Biochemist: This site on a heavy-metal-associated domain-containing protein from a Deltaproteobacteria bacterium mixes greasy side chains with lysines and exposed backbone. How does a 79-residue minibinder cover the first without stranding the polar groups?

Target: MDNTQVVDEFLDNIRYLKVVHHVPGRIRVKASLAGIMKFAGVDQQAMKEVIARIPGIRDYRLNKKAFSVVIEYDTEKLAFELWEKIGRLSENPQNREEVKNQLLDILSD

Starting binder: MGVQEFADIVIDSVPKDEFPDEDLNKLYSFLMGLSKKQLDELLDALAAETRRRGLSDEVIDEAKQFSIILWNIAQEMAQ

Predicted starting complex, target first:
């Protein structure tokens, strides 16, 4: 899976997540109802492998009962403002290409 | 919680595409006590109520699928 596929896979899945709380270095997201149903049939190992490819993600904690995840990230590698754009992509789909290019730059080191 | 309150919460959640955390515990508690046969009866009641509200087959399918997912999680919690 090349970097473009990793970023596209990540952004395709993030559209099913809504930001609940975000401070620098820590973001909590919750699945939409559509996301809960979409993810019920998806191989969780494949999703974990996509997340592992993104530099700057330090840890994540899944709460299956609440359909939520907390992601901890290195602000020096993944800017707070980038995460804000990512969290608003469902509302601002025109921004996808800009966000994708920023993520591709990060993956190239 | 009864069947009608369960149906109200679930059917209202489908168009919103969002589910409030405060209802999840009530839904899990209700579902945890159901056998598979009782779940099937609940799904039939859910479909009937969704139709009574004039909502589409797609809403029925989503409401059922969500209820099954929650029931499976509730069964895991009971173990």
């Amino acid at each position: 899976m090349d970097n473009t596929q990793v970023v596209d896979e990540f952004l395709d899945n993030i559209r099913y997540l809504k930001v609940v709380h975000h401070v620098p270095g820590r973001i909590r997201v919750k699945a939409s109802l559509a996301g809960i149903m979409k993810f019920a049939g998806v191989d969780q190992q494949a999703m974990k492998e996509v997340i592992a490819r993104i530099p700057g993600i330090r840890d994540y904690r899944l709460n299956k009962k609440a359909f939520s995840v907390v992601i901890e990230y290195d602000t020096e590698k993944l800017a707070f403002e980038l995460w804000e754009k990512i969290g608003r992509l469902s509302e601002n789909p025109q921004n996808r290409e800009e966000v994708k290019n920023q993520l591709l730059d990060i993956l190239s080191d | 919680m009864g069947v009608q309150e369960f149906a109200d919460i679930v059917i209202d959640s489908v168009p919103k595409d969002e589910f409030p955390d405060e209802d999840l515990n009530k839904l899990y508690s209700f579902l945890m006590g159901l056998s598979k046969k009782q779940l099937d009866e609940l799904l039939d009641a859910l479909a009937a109520e969704t139709r009574r509200r004039g909502l589409s087959d797609e809403v029925i399918d989503e409401a059922k699928q969500f209820s099954i997912i929650l029931w499976n999680i509730a069964q895991e919690m009971a173990q």

Structural biologist: We have only predictions to go on: every structure and binding change here is computed, not observed.

Biochemist: In binder helix 4, Ile73 rests on the target's Phe67. What does I73T do?

Structural biologist: It is predicted to be tolerated, with no gain, so the starting design remains the running best. Thr73 only grazes target Lys64, Lys65 and Phe67, suggesting that close packing here is dispensable.

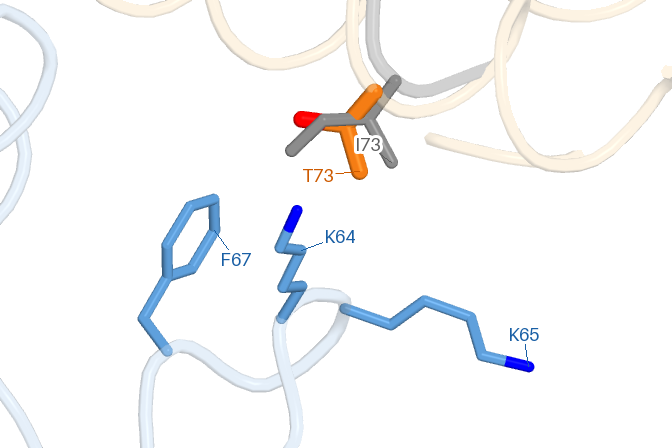
I73T beside target Lys64, Lys65 and Phe67, with the old side chain gray, the new one orange and target residues blue. These views use one predicted model apiece and draw its polar contacts as dashes; the text goes by what most predictions agree on, which may be fewer bonds.

Biochemist: The binder's loop residue Phe19 hydrogen-bonds through its backbone to target Lys30. And F19Y?

Structural biologist: Computed binding goes up, making this the running best. Tyr19 keeps that bond, adds one to the target's Ala31 backbone, and nestles among Lys30, Ser32, Leu33, Ile36 and Phe67. That probably outweighs a lost salt bridge from binder Glu18 to target Lys18.

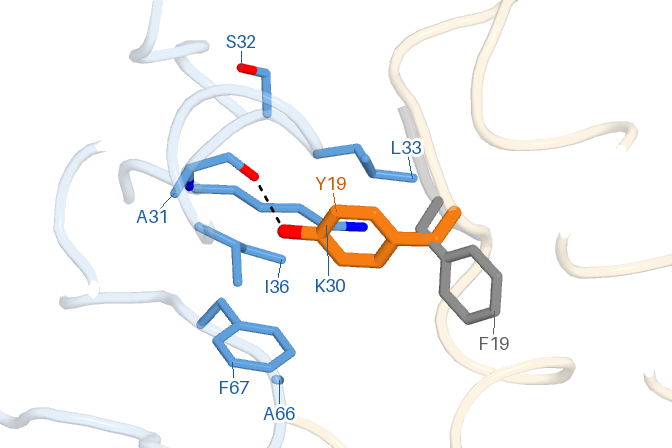
F19Y among target Lys30, Ala31, Leu33, Ile36 and Phe67.

Biochemist: What about F66L, where helix 4 meets target Leu33?

Structural biologist: Predicted affinity falls sharply. Leu66 still reaches Leu33, though binder Tyr19 loses its Ala31 bond. Leucine may fill the space less well than the ring.

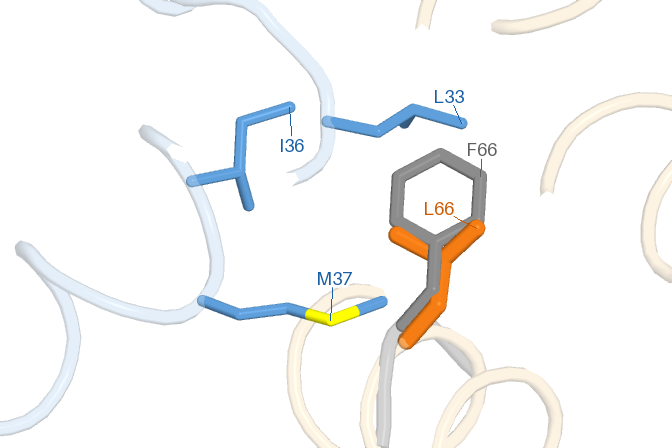
F66L near target Leu33, Ile36 and Met37.

Biochemist: Y19W+L24F changes that tyrosine and, in helix 2, Leu24, which brushes target Lys65, Ala66 and Phe67. How does it fare?

Structural biologist: It comes out far behind in the prediction. Phe24 leans on Ala66 and Phe67, but Trp19 keeps only the Lys30 bond and Leu33 contact. Crowding is plausible, though neither substitution can be blamed alone.

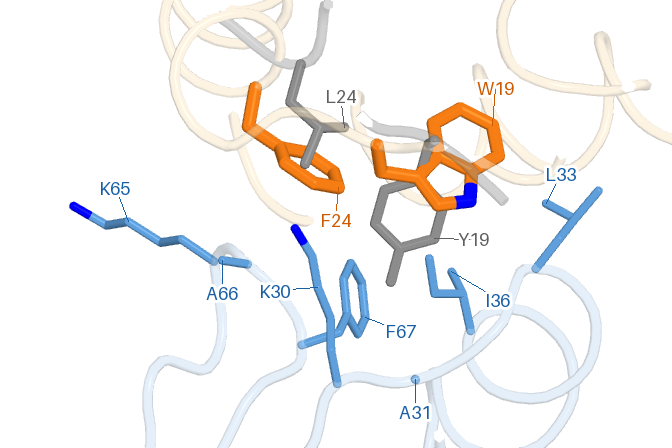
Y19W+L24F with target Lys30, Leu33, Ala66 and Phe67.

Biochemist: And L24V, at that same lightly touching leucine?

Structural biologist: Computed binding goes down. Val24 skims only target Lys65, and binder Tyr19 switches its bond from the backbone of Ala31 to that of Lys65. Leucine's shape may help position its neighbors.

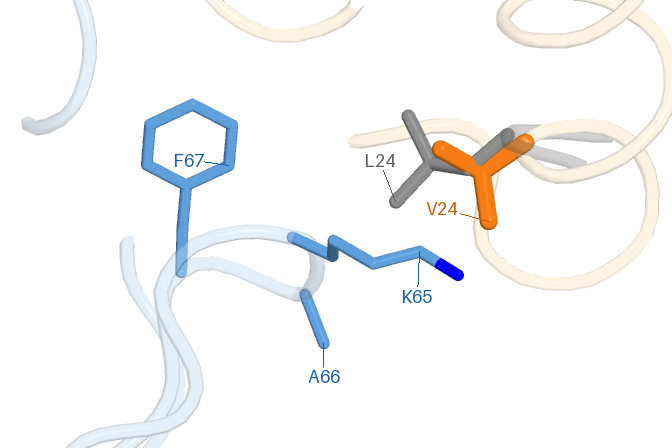
L24V beside target Lys65, Ala66 and Phe67.

Biochemist: Back at the ring against target Leu33, what does F66T do?

Structural biologist: The calculation strongly disfavors it and finds no reliable bound arrangement. Together with F66L, that suggests this position needs a large hydrophobic side chain.

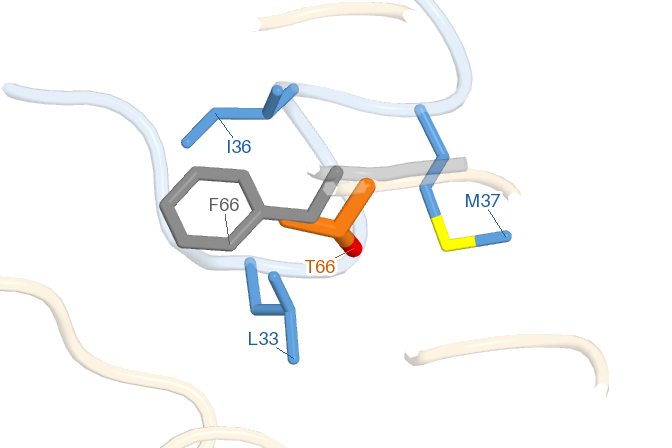
F66T with target Leu33, Ile36 and Met37.

Biochemist: Asp21 in binder helix 2 forms a salt bridge with target Lys30. What of D21Y?

Structural biologist: Predicted affinity falls. Tyr21 lies against target Lys30 and Ala66 and bonds to the Ala31 backbone, while binder Tyr19 loses that bond and shifts its packing. The new contacts apparently cannot replace the charge pair.

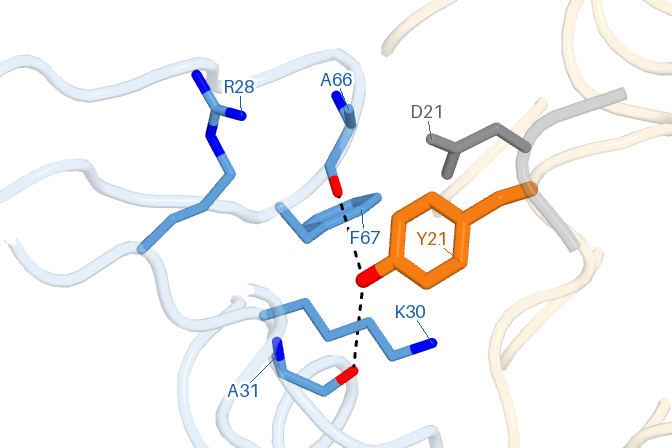
D21Y near target Arg28, Lys30, Ala31 and Ala66.

Biochemist: Y19F+N25D removes the hydroxyl from the tyrosine bonded to target Ala31 and changes a helix 2 residue with no steady target contact. The result?

Structural biologist: It comes out behind in the prediction. Phe19 touches target Lys30, Ile36 and Phe67 without the Ala31 bond, and Asp25 finds no lasting partner. The missing bond may contribute.

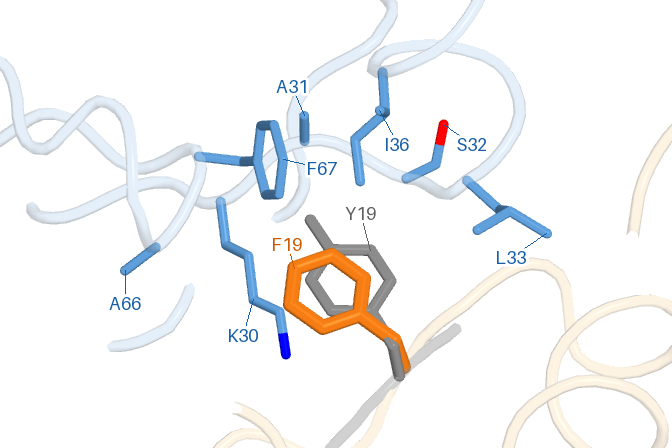
Y19F among target Lys30, Ala31, Ile36 and Phe67.

Biochemist: And Y19F+Q65M, pairing that reversal with a change where helix 4 touches target Met37?

Structural biologist: This is also disfavored by the calculation. Met65 meets Met37 just as glutamine does, seemingly too little to offset Phe19's missing Ala31 bond.

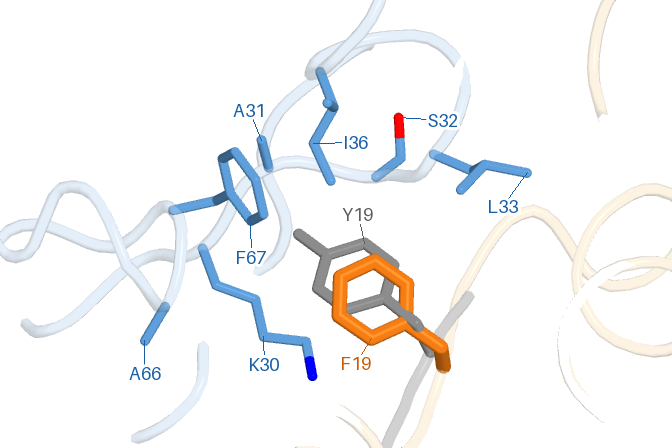
Y19F beside target Ala31, Leu33, Ile36 and Phe67.

Biochemist: The binder's loop residue Asp17 hydrogen-bonds to the backbone of target Leu33 and Ala34. What happens with D17W?

Structural biologist: Computed binding goes down steeply. Trp17 lies against target Leu17, Lys18, Ala31 and Ser32 without those bonds, and binder Glu76 loses its salt bridge to target Lys64. Bulk seems a poor substitute for polar anchoring.

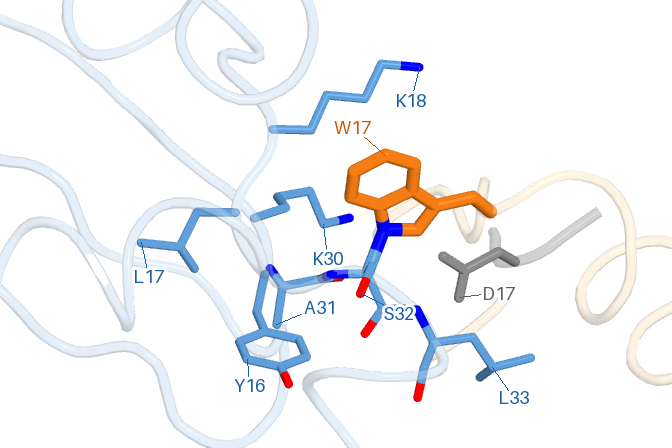
D17W near target Leu17, Lys18, Ala31 and Ser32.

Biochemist: What about D17L at the same backbone-bonding aspartate?

Structural biologist: It is predicted to be very damaging. The leucine merely grazes target Ser32, and its inability to form side-chain hydrogen bonds is the likely cost.

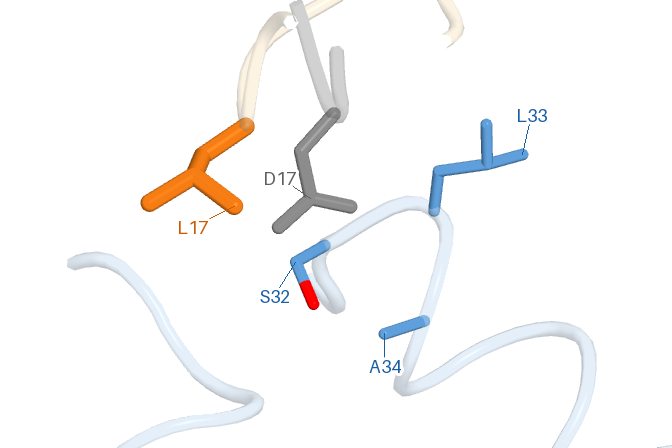
D17L beside target Ser32, Leu33 and Ala34.

Biochemist: In helix 4, Ile69 contacts target Ile36, Met37, Ala40 and Phe67, sharing the last with Ile73. How does I69F+I73Y do?

Structural biologist: Predicted affinity falls a long way. Phe69 keeps the same partners and Tyr73 bonds to the target's Lys64 backbone, but binder Gln65 loses Met37 and Glu76 loses Lys64. The larger pair may displace the helix.

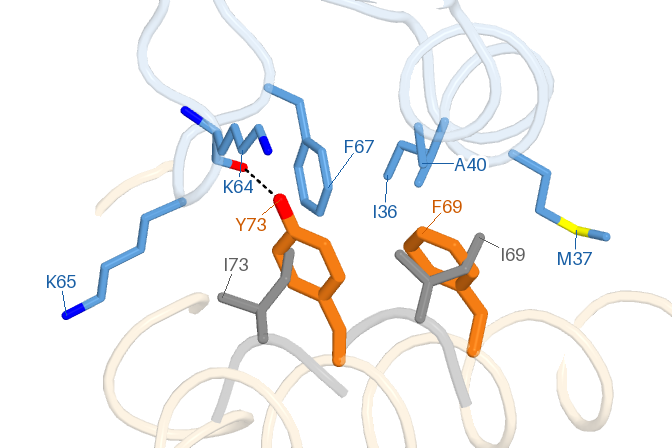
I69F+I73Y with target Ile36, Met37, Ala40, Lys64 and Phe67.

Biochemist: And I73E, at the isoleucine over target Phe67?

Structural biologist: It is heavily disfavored by the calculation, with no trustworthy placement on the target. Since threonine is tolerated, the trouble is probably a charge beside that ring.

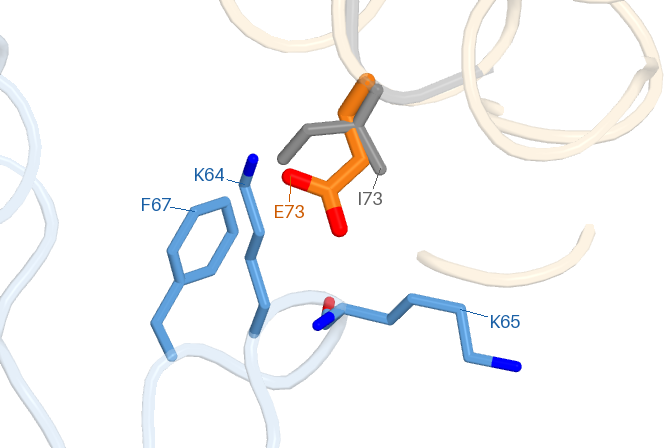
I73E laid onto the earlier design's pose, near target Lys64, Lys65 and Phe67.

Biochemist: Y19N replaces the tyrosine that packs widely and bonds to target Ala31. What follows?

Structural biologist: Computed binding is about level, and the running best keeps tyrosine. Asn19 touches target Ile36 and bonds to the Ala31 and Ala66 backbone, which may compensate for the reduced packing.

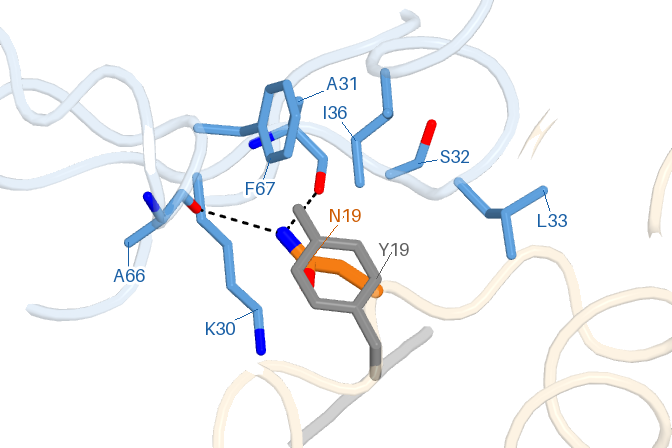
Y19N among target Ala31, Ile36 and Ala66.

Biochemist: D21N+L24I alters the salt bridge to target Lys30 and the leucine brushing Lys65, Ala66 and Phe67. Where does it land?

Structural biologist: Far behind in the prediction. Asn21 hardly reaches Lys30, Ile24 only skims Lys65, and binder Tyr19 loses its Ala31 bond. Both lost charge and altered branching could matter.

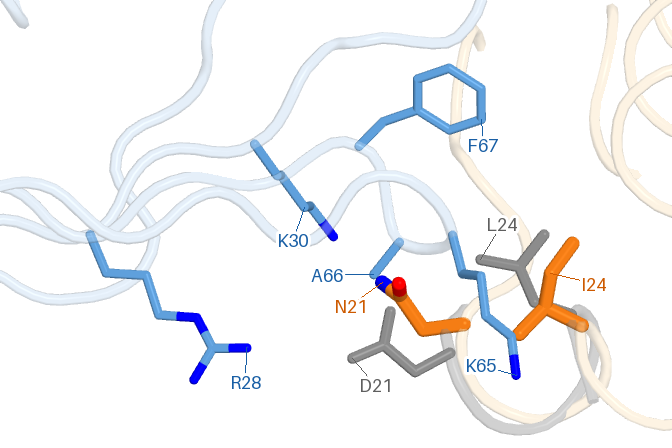
D21N+L24I near target Arg28, Lys30, Lys65 and Phe67.

Biochemist: Ser13 in binder helix 1 lightly touches target Leu33. What about S13M+Y19F, which also changes the tyrosine bonded to Ala31?

Structural biologist: Predicted affinity rises, and this variant becomes the running best. Met13 has no steady target contact, while Phe19 keeps the Lys30 bond and meets Leu33 and Ile36. Binder Asp17 trades some backbone bonding for a salt bridge to target Lys18 and contact with Ser32, and binder Leu24 settles against Ala66. Methionine may act indirectly, but its contacts don't explain the gain.

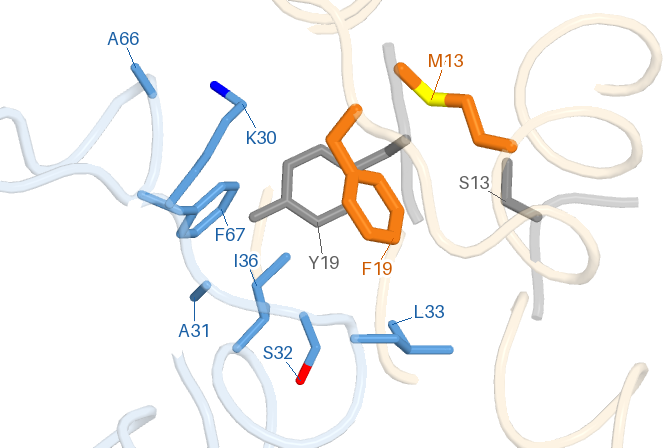
S13M+Y19F with target Lys30, Ser32, Leu33 and Ile36.

Biochemist: With Asp17 now holding target Lys18, Ser32 and the Leu33 backbone, what does D17W do?

Structural biologist: Computed binding goes down sharply again. Trp17 rests on target Ser32 and Ala34, which presumably cannot repay the lost salt bridge and hydrogen bonds.

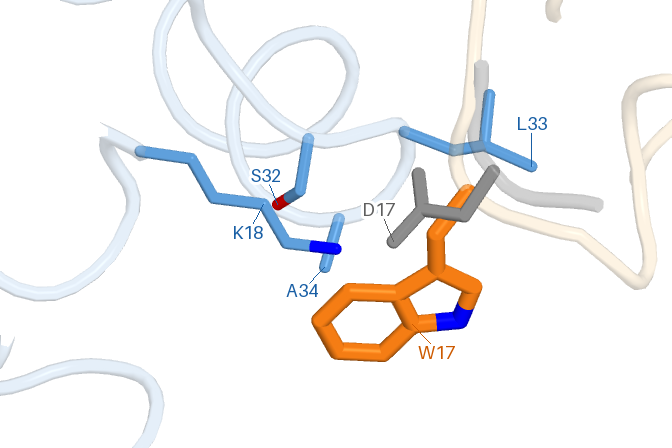
D17W beside target Lys18, Ser32, Leu33 and Ala34.

Biochemist: Which design is best overall?

Structural biologist: The S13M+Y19F variant: MGVQEFADIVIDMVPKDEFPDEDLNKLYSFLMGLSKKQLDELLDALAAETRRRGLSDEVIDEAKQFSIILWNIAQEMAQ

Position 19 is back to phenylalanine, so S13M alone separates it from the start, yet it comes out far ahead in the prediction, with a confidently modelled interface.

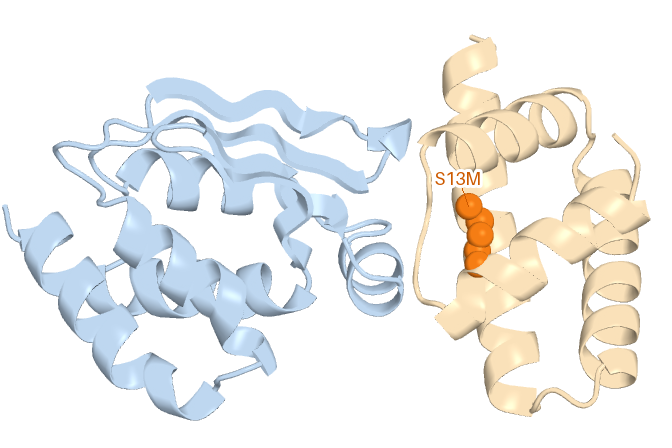
The final complex, with the target pale blue, the binder pale orange and the S13M side chain as orange spheres.

Biochemist: So what does this target want from a binder?

Structural biologist: The predictions favor a hydrophobic helix 4 face, with Phe66, Ile69, Leu70 and Ile73 covering target Leu33, Ile36, Met37 and Phe67. Around it, they favor binder carboxylates facing the target's basic residues: Asp17 at Lys18, Asp21 at Arg28 and Lys30, and Glu76 at Lys64. Binder position 19 accepts phenylalanine, tyrosine or asparagine, leucine is preferred at 24, and methionine at 13 helps for unclear reasons. They disfavor replacing the aspartates at 17 and 21, shrinking Phe66, putting a negative charge at 73, or enlarging 19 and 24, or 69 and 73, together.